Designing a nanobody against the CRISPR protein Cmr5

The target is the CRISPR type III-B/RAMP module-associated protein Cmr5, with this sequence: MNNTTTMKGIEQGRAKFAYKCAKKGSEIEKKEYKSYVSYVKKIPMLIKTNGLGVTFAFIKSKSSNDKSKAGYAYHLLYNQTKEWLKKDDKNLIHMNESDDLVEKMISLNSQEYRAVTIEVLAFFNWLRRFAEGLIEGEEER

The starting binder is a nanobody of 115 residues: QVQLQESGGGLVQAGGSLRLSCAVSGISAKDLANYWYRQAPGKQRELVAIIIKKGRTLYADSAKGRFTISRDNTKNTVYLQMDNLKPEDTAVYYCNADYDGEDYWGQGTQVTVSS

Folding the sequences together gives this model.
Amino acid sequence: MNNTTTMKGIEQGRAKFAYKCAKKGSEIEKKEYKSYVSYVKKIPMLIKTNGLGVTFAFIKSKSSNDKSKAGYAYHLLYNQTKEWLKKDDKNLIHMNESDDLVEKMISLNSQEYRAVTIEVLAFFNWLRRFAEGLIEGEEER
Amino acid sequence: QVQLQESGGGLVQAGGSLRLSCAVSGISAKDLANYWYRQAPGKQRELVAIIIKKGRTLYADSAKGRFTISRDNTKNTVYLQMDNLKPEDTAVYYCNADYDGEDYWGQGTQVTVSS
Repeated sequence: MNNTTTMKGIEQGRAKFAYKCAKKGSEIEKKEYKSYVSYVKKIPMLIKTNGLGVTFAFIKSKSSNDKSKAGYAYHLLYNQTKEWLKKDDKNLIHMNESDDLVEKMISLNSQEYRAVTIEVLAFFNWLRRFAEGLIEGEEER
Repeated sequence: QVQLQESGGGLVQAGGSLRLSCAVSGISAKDLANYWYRQAPGKQRELVAIIIKKGRTLYADSAKGRFTISRDNTKNTVYLQMDNLKPEDTAVYYCNADYDGEDYWGQGTQVTVSS
């Protein structure tokens, strides 16, 4: 196994997980899924402008775990990011189920923080591609 | 069980200072990451500052250099010291904590900064 094969495997794993996330998002209420799509497009810009910790603190403050209420799309994205970082084989951040994602991000040293930032941006790039494709398909049907 | 109660808001002239308090009950404040958020009328809620369990802090750009978050474990209270206040700081300020997967909010305290 060489580095090229390993890098392709990492990219395919990210894309596969992002598709599962976007598919789950597409199964929520249509209004909230439109918000989900809008947020996956905006969040990368917020990360680049405000930083990872500030952005996810914002997302946390807007989140609602109630599937029928505004903020459920933020709740999904927050938890999907947490789950991806837990699953990612690169082990960029150590996190268990009960940990506060924002606290863990802030606890990283500068190099770890940059690595996690890059990974989250890569994850959201796949999320955006899949989420946009899924909403277009559903609307044509 | 866990409860957060803000206090210390009020009316202040531009350039003035206020100290907000967040009294924590039901758990030791040292066991929580505590957040301050604010929301001005017609605006989205925004982060102001965080203090994590180990004491490291993070500030939004709007707060850097003017605001200081701190924790007093003997009083079980988190503070937000706000100096050099500007009219743009006018908002309801909320204390928040995440504990064991649950999200806890105070009721908010109004800060009004006049020119």

The site on the target takes in a helical stretch from G53 to K62, another from V102 to S107, and the loop residues S98, D99, D100 and L108. The nanobody meets it with its CDR loops and part of its framework. Residues are numbered sequentially along each chain, without an antibody numbering scheme.

All structures and binding effects here are computed, and none is measured. Each round mutates the best design so far, called the reference, which at first is the starting binder.

Q: Were the binder to carry R56L, how would it fare against the target relative to the reference?

A: Likely far worse. In the reference, R56 of CDR2 hydrogen-bonds to the backbone of the target's I106, S107 and L108, and rests against I106. Leucine can offer a nonpolar surface, but it is shorter and its side chain donates no hydrogen bonds. The variant cannot be placed reliably on the target, so its contacts are unknown, but losing those backbone bonds is a plausible cause. R56 stays.

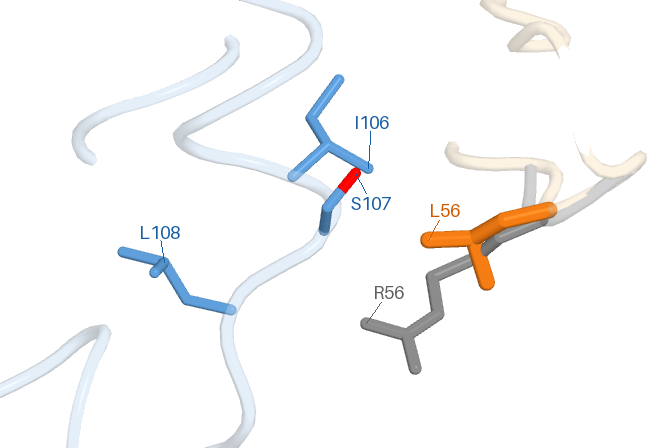
R56L near the target's I106, S107 and L108, with the variant laid onto the earlier pose; in close-ups the old side chain is gray, the new one orange and target residues blue. Only one of the repeated predictions is pictured each time, with dashes for its possible hydrogen bonds; some don't hold up in repeat predictions, and the text doesn't count them.

Q: Does K53P bring about stronger predicted binding than that of the reference?

A: No, predicted binding weakens greatly. The binder's K53, in CDR2, lies against the target's E103 and hydrogen-bonds to it through its own backbone. Proline has no backbone NH and restricts the shapes a loop can take, so it may remove that bond or distort CDR2. No dependable model of the complex emerges to distinguish these possibilities. K53 is retained.

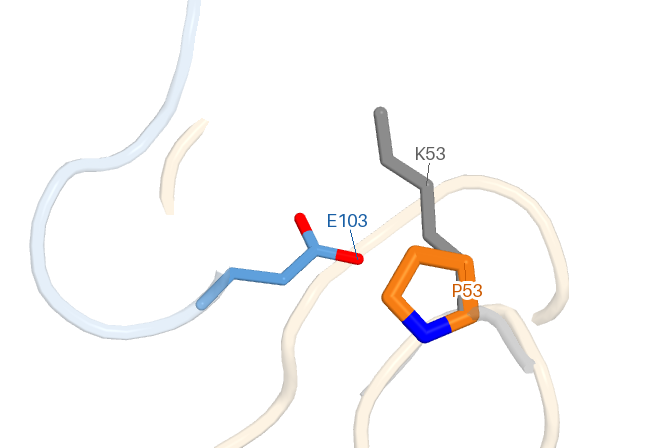
K53P beside the target's E103, with the variant laid onto the earlier pose.

Q: Does Y35N strengthen the binder's modelled hold on the target?

A: No, the modelled hold gets much weaker. Y35, in CDR1, sits against the target's A57, K60 and V102 while hydrogen-bonding to the target's D100. It thus links both helical stretches and the loop. Asparagine is polar too, but probably lacks the reach and broad ring needed to do this. The variant finds no clear position on the target, and Y35 stays.

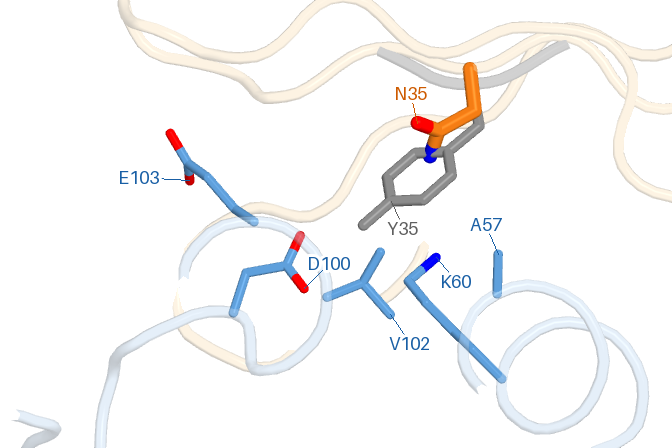
Y35N among the target's A57, K60, D100, V102 and E103, with the variant laid onto the earlier pose.

Q: Is L32K/K54R/D98H likely to hurt the interaction with the target?

A: No, it should help a great deal. The binder's D98, in CDR3, lay against the target's K60 and D100, putting its negative charge close to that of the aspartate. H98 instead hydrogen-bonds to the backbone of the target's S98 and nestles against the target's D99 and D100. In CDR1, L32 had no lasting contact, and K32 just grazes the target's E103. Position 54 of CDR2 makes no consistent contact with either side chain.

Elsewhere, the binder's G101 gains a backbone-to-backbone hydrogen bond with the target's S98. The binder's Y35 gains a hydrogen bond to the target's K60, and its D103 settles against that lysine, while its L58 loses touch with the target's I106. Relief of charge repulsion is an appealing explanation, but the mutations arrive together, so none can take the credit alone. All three enter the new reference.

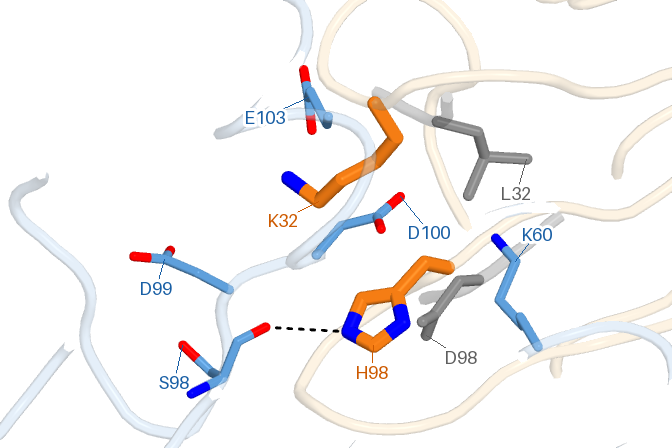
D98H and L32K with the target's K60, S98, D99, D100 and E103.

Q: How would a binder carrying D103I fare relative to this new reference?

A: Likely far worse. The binder's D103, in CDR3, lies against the target's K60 and forms a salt bridge with it. Isoleucine is branched and nonpolar, with nothing to offer the lysine's charged tip. The variant's placement is too uncertain to read contacts from, but the missing salt bridge probably contributes. D103 is kept.

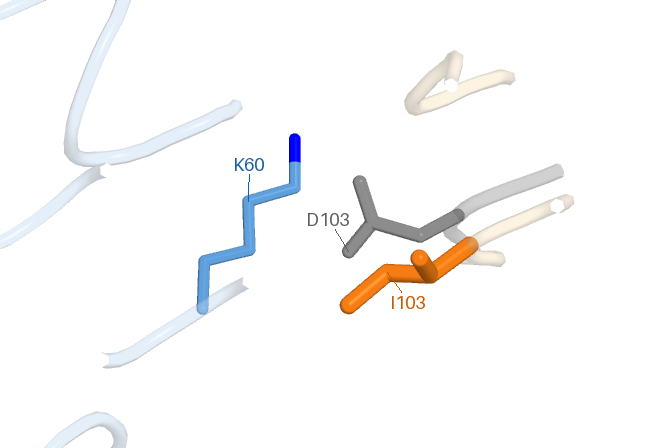
D103I next to the target's K60.

Q: Does G101N yield stronger computed binding than the reference shows?

A: No, computed binding weakens. G101, in CDR3, pairs its backbone with that of the target's S98. N101 only brushes the target's K82, E97 and S98, and the pairing disappears. The binder's H98 also loses its hydrogen bond to the target's S98 and its contact with the target's D99. Glycine, lacking a side chain, may allow a close approach or a backbone shape that larger residues cannot match. G101 stays.

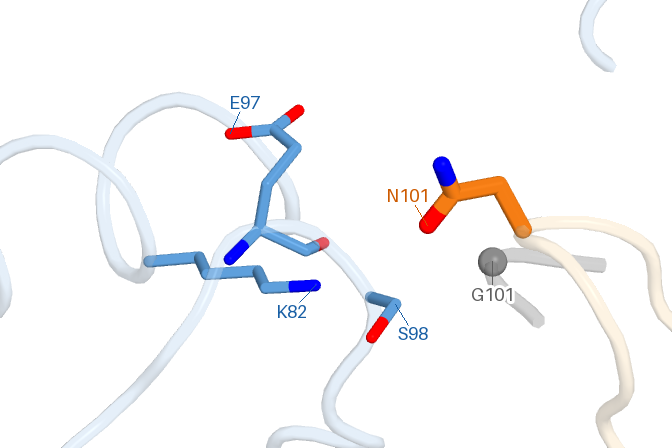
G101N with the target's K82, E97 and S98.

Q: Is D31I predicted to strengthen how the binder holds onto the target?

A: Yes, it strengthens predicted binding. D31, in CDR1, only skims the target's E103, and I31 has no regular contact with the target at all. The gains appear elsewhere, as the binder's K32 comes to rest against the target's E103, its R56 against I106 and its L58 against G53. Removing a negative charge near a glutamate may let the binder seat better, though the contacts of position 31 do not themselves explain the result. D31I joins the reference.

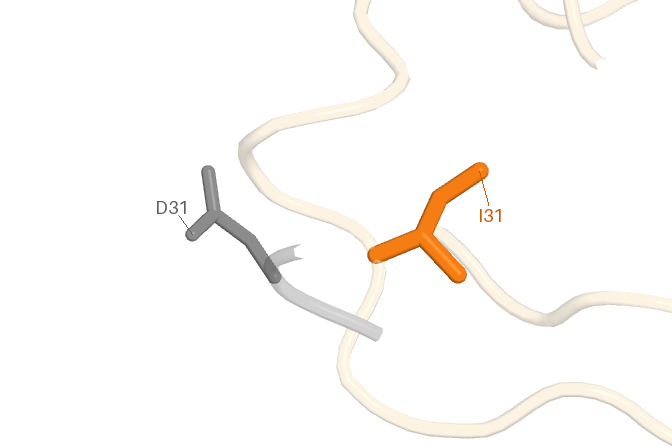
D31I, with no target residue near enough to be drawn.

Q: Should K32F be expected to hurt the interaction with the target?

A: Yes, it likely hurts it. The binder's K32 lies along the target's acidic E103, although it is also near the like charge of the target's K104. F32 makes no lasting contact. The binder's K53 picks up contact and a backbone hydrogen bond with E103, but its R56, L58 and H98 lose their close fit with the target's I106, G53 and D99, respectively. A flexible, positive side chain seems to suit this spot better than an aromatic ring. K32 remains.

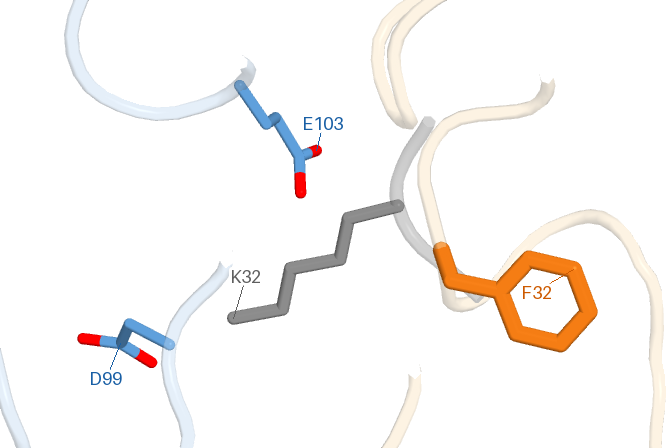
K32F with the target's D99 and E103.

Q: Were the binder to carry Y35D, how would it compare with the reference?

A: It would likely fare far worse. The binder's Y35 hydrogen-bonds to the target's K60 and D100 and leans on K60 and V102. With aspartate there, the nanobody adopts a different pose, in which D35 touches and hydrogen-bonds to the target's Y19. In the original pose, a short acid would probably leave the ring's space empty and face the target's acidic D100. As with Y35N, a small polar residue appears unable to stand in for tyrosine, so Y35 stays.

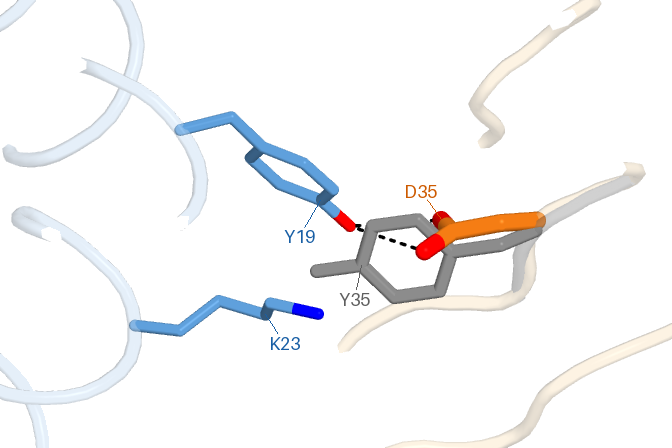
Y35D with the target's Y19 and K23, with the old binder laid onto the new pose.

Q: Does A33V/H98Y/D100N bring about stronger modelled binding than that of the reference?

A: No, modelled binding weakens sharply. In CDR1, A33 touches the target's E103, and the bulkier V33 touches the target's D100 as well. Y98 keeps histidine's contact with the target's D99 and D100, but its hydrogen bond goes to the backbone of the target's D99 instead of S98. The binder's own position 100, in CDR3, only grazes the target's S98 as either aspartate or asparagine.

The binder's N96 loses its hydrogen bond to the target's K60, and its G101 loses the backbone pairing with S98. Added bulk may shift CDR3 out of place, but the blame cannot be assigned to one mutation. None is adopted.

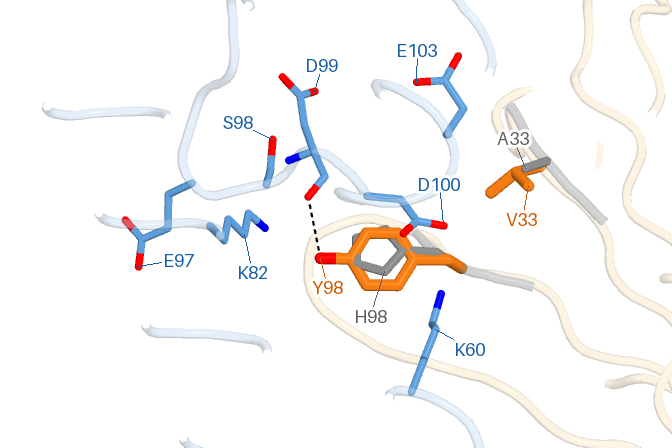
H98Y and A33V with the target's K60, K82, E97, S98, D99, D100 and E103.

Q: Does K32R/A33S/Y35Q strengthen the binder's predicted grip on the target?

A: No, the predicted grip gets much weaker, and no trustworthy pose is found. All three mutations fall in CDR1, where K32 and A33 contact the target's E103 and Y35 engages the target's K60, D100 and V102. Arginine keeps the positive charge, serine adds a hydroxyl, and glutamine removes the ring. The other results at position 35 make Y35Q a natural suspect, though this round does not isolate it. The reference is unchanged.

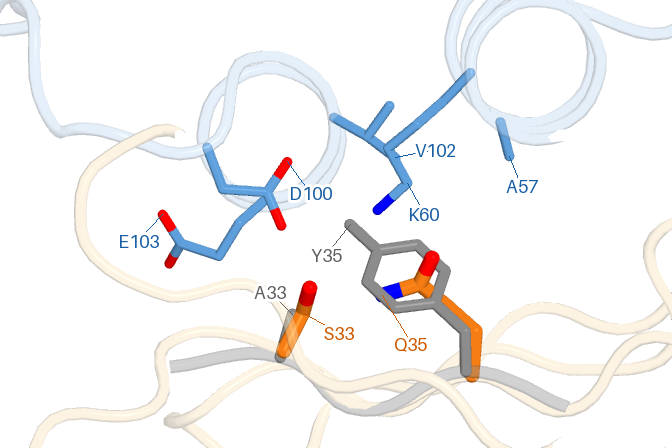
Y35Q and A33S with the target's A57, K60, D100, V102 and E103, with the variant laid onto the earlier pose.

Q: Is K32R/D100E/G101D likely to hurt the interaction with the target?

A: Yes, it probably does. R32 keeps lysine's contact with the target's E103 and adds a salt bridge to it. The binder's E100, like the aspartate it replaces, only skims the target's S98. D101 forms a salt bridge with the target's K82 but gives up glycine's backbone bond to S98.

The binder's R45 also loses contact with the target's S61, its N96 loses the hydrogen bond to K60, and its H98 loses contact with D99. New salt bridges need not make up for a disturbed fit. The result resembles that of G101N, suggesting that glycine matters, although the three effects cannot be separated. The set is dropped.

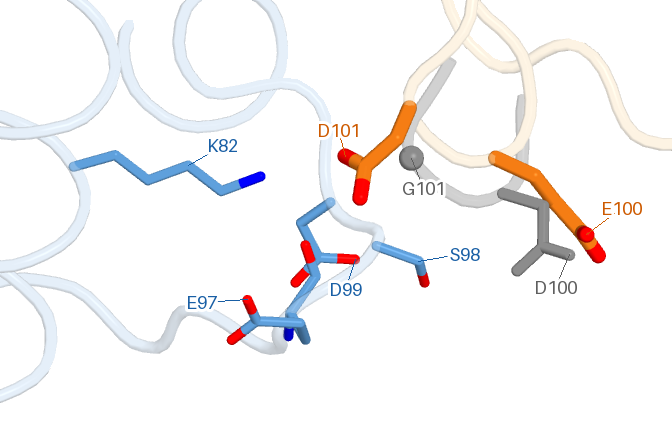
G101D and D100E with the target's K82, E97, S98 and D99.

Q: How would a binder with A33E fare against the target relative to the reference?

A: Likely far worse. The binder's small A33 sits directly against the target's E103. Glutamate would bring both bulk and negative charge to this spot, with the target's D100 also nearby. Crowding and repulsion are reasonable inferences, though the variant has no reliable pose in which to check them. A33 stays.

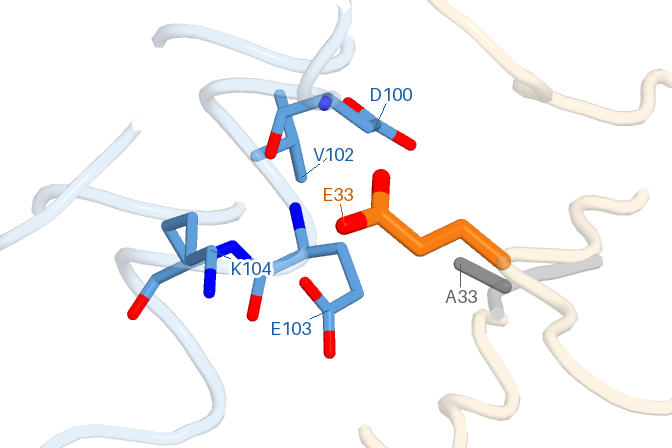
A33E with the target's D100, V102, E103 and K104, with the variant laid onto the earlier pose.

Q: Is D103T expected to give stronger binding than that of the reference?

A: No, binding is expected to weaken. The binder's T103 still touches the target's K60 but cannot form aspartate's salt bridge. The binder's Y35 no longer rests against K60, and its N96 no longer hydrogen-bonds to it. Both threonine and isoleucine lose ground here, suggesting that the negative charge helps hold the lysine among its partners. Threonine's smaller size and polarity may explain its milder penalty. D103 is kept.

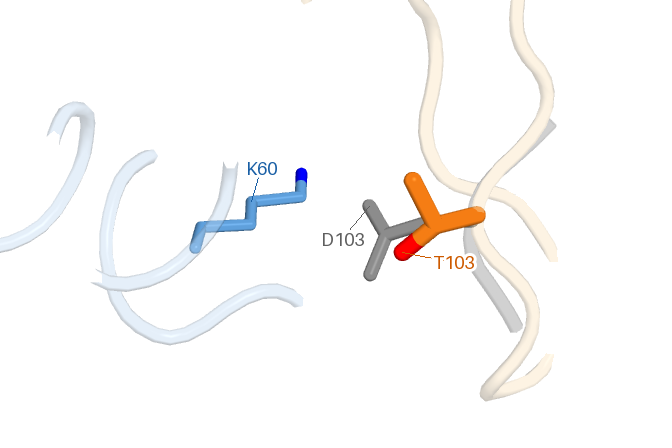
D103T next to the target's K60.

Q: Does K32R/A33G/R56Y strengthen the binder's computed hold on the target?

A: No, the computed hold gets far weaker, and the variant cannot be placed with any certainty. In the reference, K32 and A33 touch the target's E103, while R56 lies against the target's I106 and hydrogen-bonds to the backbone of I106 and L108. Arginine preserves the charge at position 32, glycine removes alanine's methyl group, and tyrosine is unlikely to reproduce the bonds of R56. This agrees with the R56L result, but the CDR1 mutations may contribute too. None is carried forward.

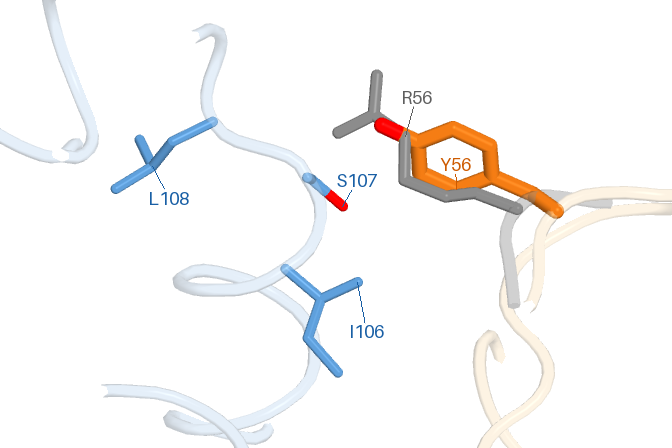
R56Y near the target's I106, S107 and L108, with the variant laid onto the earlier pose.

The best design overall carries D31I/L32K/K54R/D98H and is predicted to bind far better than the starting nanobody, with moderate confidence in its modelled interface. Its sequence is: QVQLQESGGGLVQAGGSLRLSCAVSGISAKIKANYWYRQAPGKQRELVAIIIKRGRTLYADSAKGRFTISRDNTKNTVYLQMDNLKPEDTAVYYCNAHYDGEDYWGQGTQVTVSS

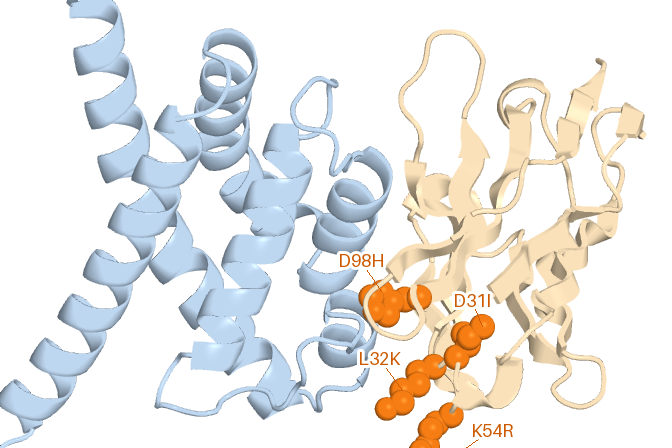
The whole final complex, with the target pale blue, the binder pale orange and the side chains that differ from the start shown as orange spheres.

The predictions favor a binder that surrounds the target's K60, with tyrosine at position 35 and aspartate at 103, supported by a hydrogen bond from N96. They favor arginine at 56 to engage the target's backbone at I106 and L108. Against the target's loop from S98 to D100, they favor glycine at 101 and histidine at 98, although the histidine is only tested alongside other mutations. Near the target's E103, the preferred binder residues are lysine at 32 and 53, a small alanine at 33, and isoleucine over aspartate at 31.

The rest of the modelled interface comes from the binder's Y37, R45, L47, I50, I52, L58 and W105, which cover the target's G53, V54, A57, S61, E103, I106 and S107 and are not varied here. The predictions argue against acidic side chains facing the target's acidic patch, a smaller polar residue at 35, phenylalanine at 32, proline at 53, a side chain at 101, and giving up the charged residues at 56 or 103.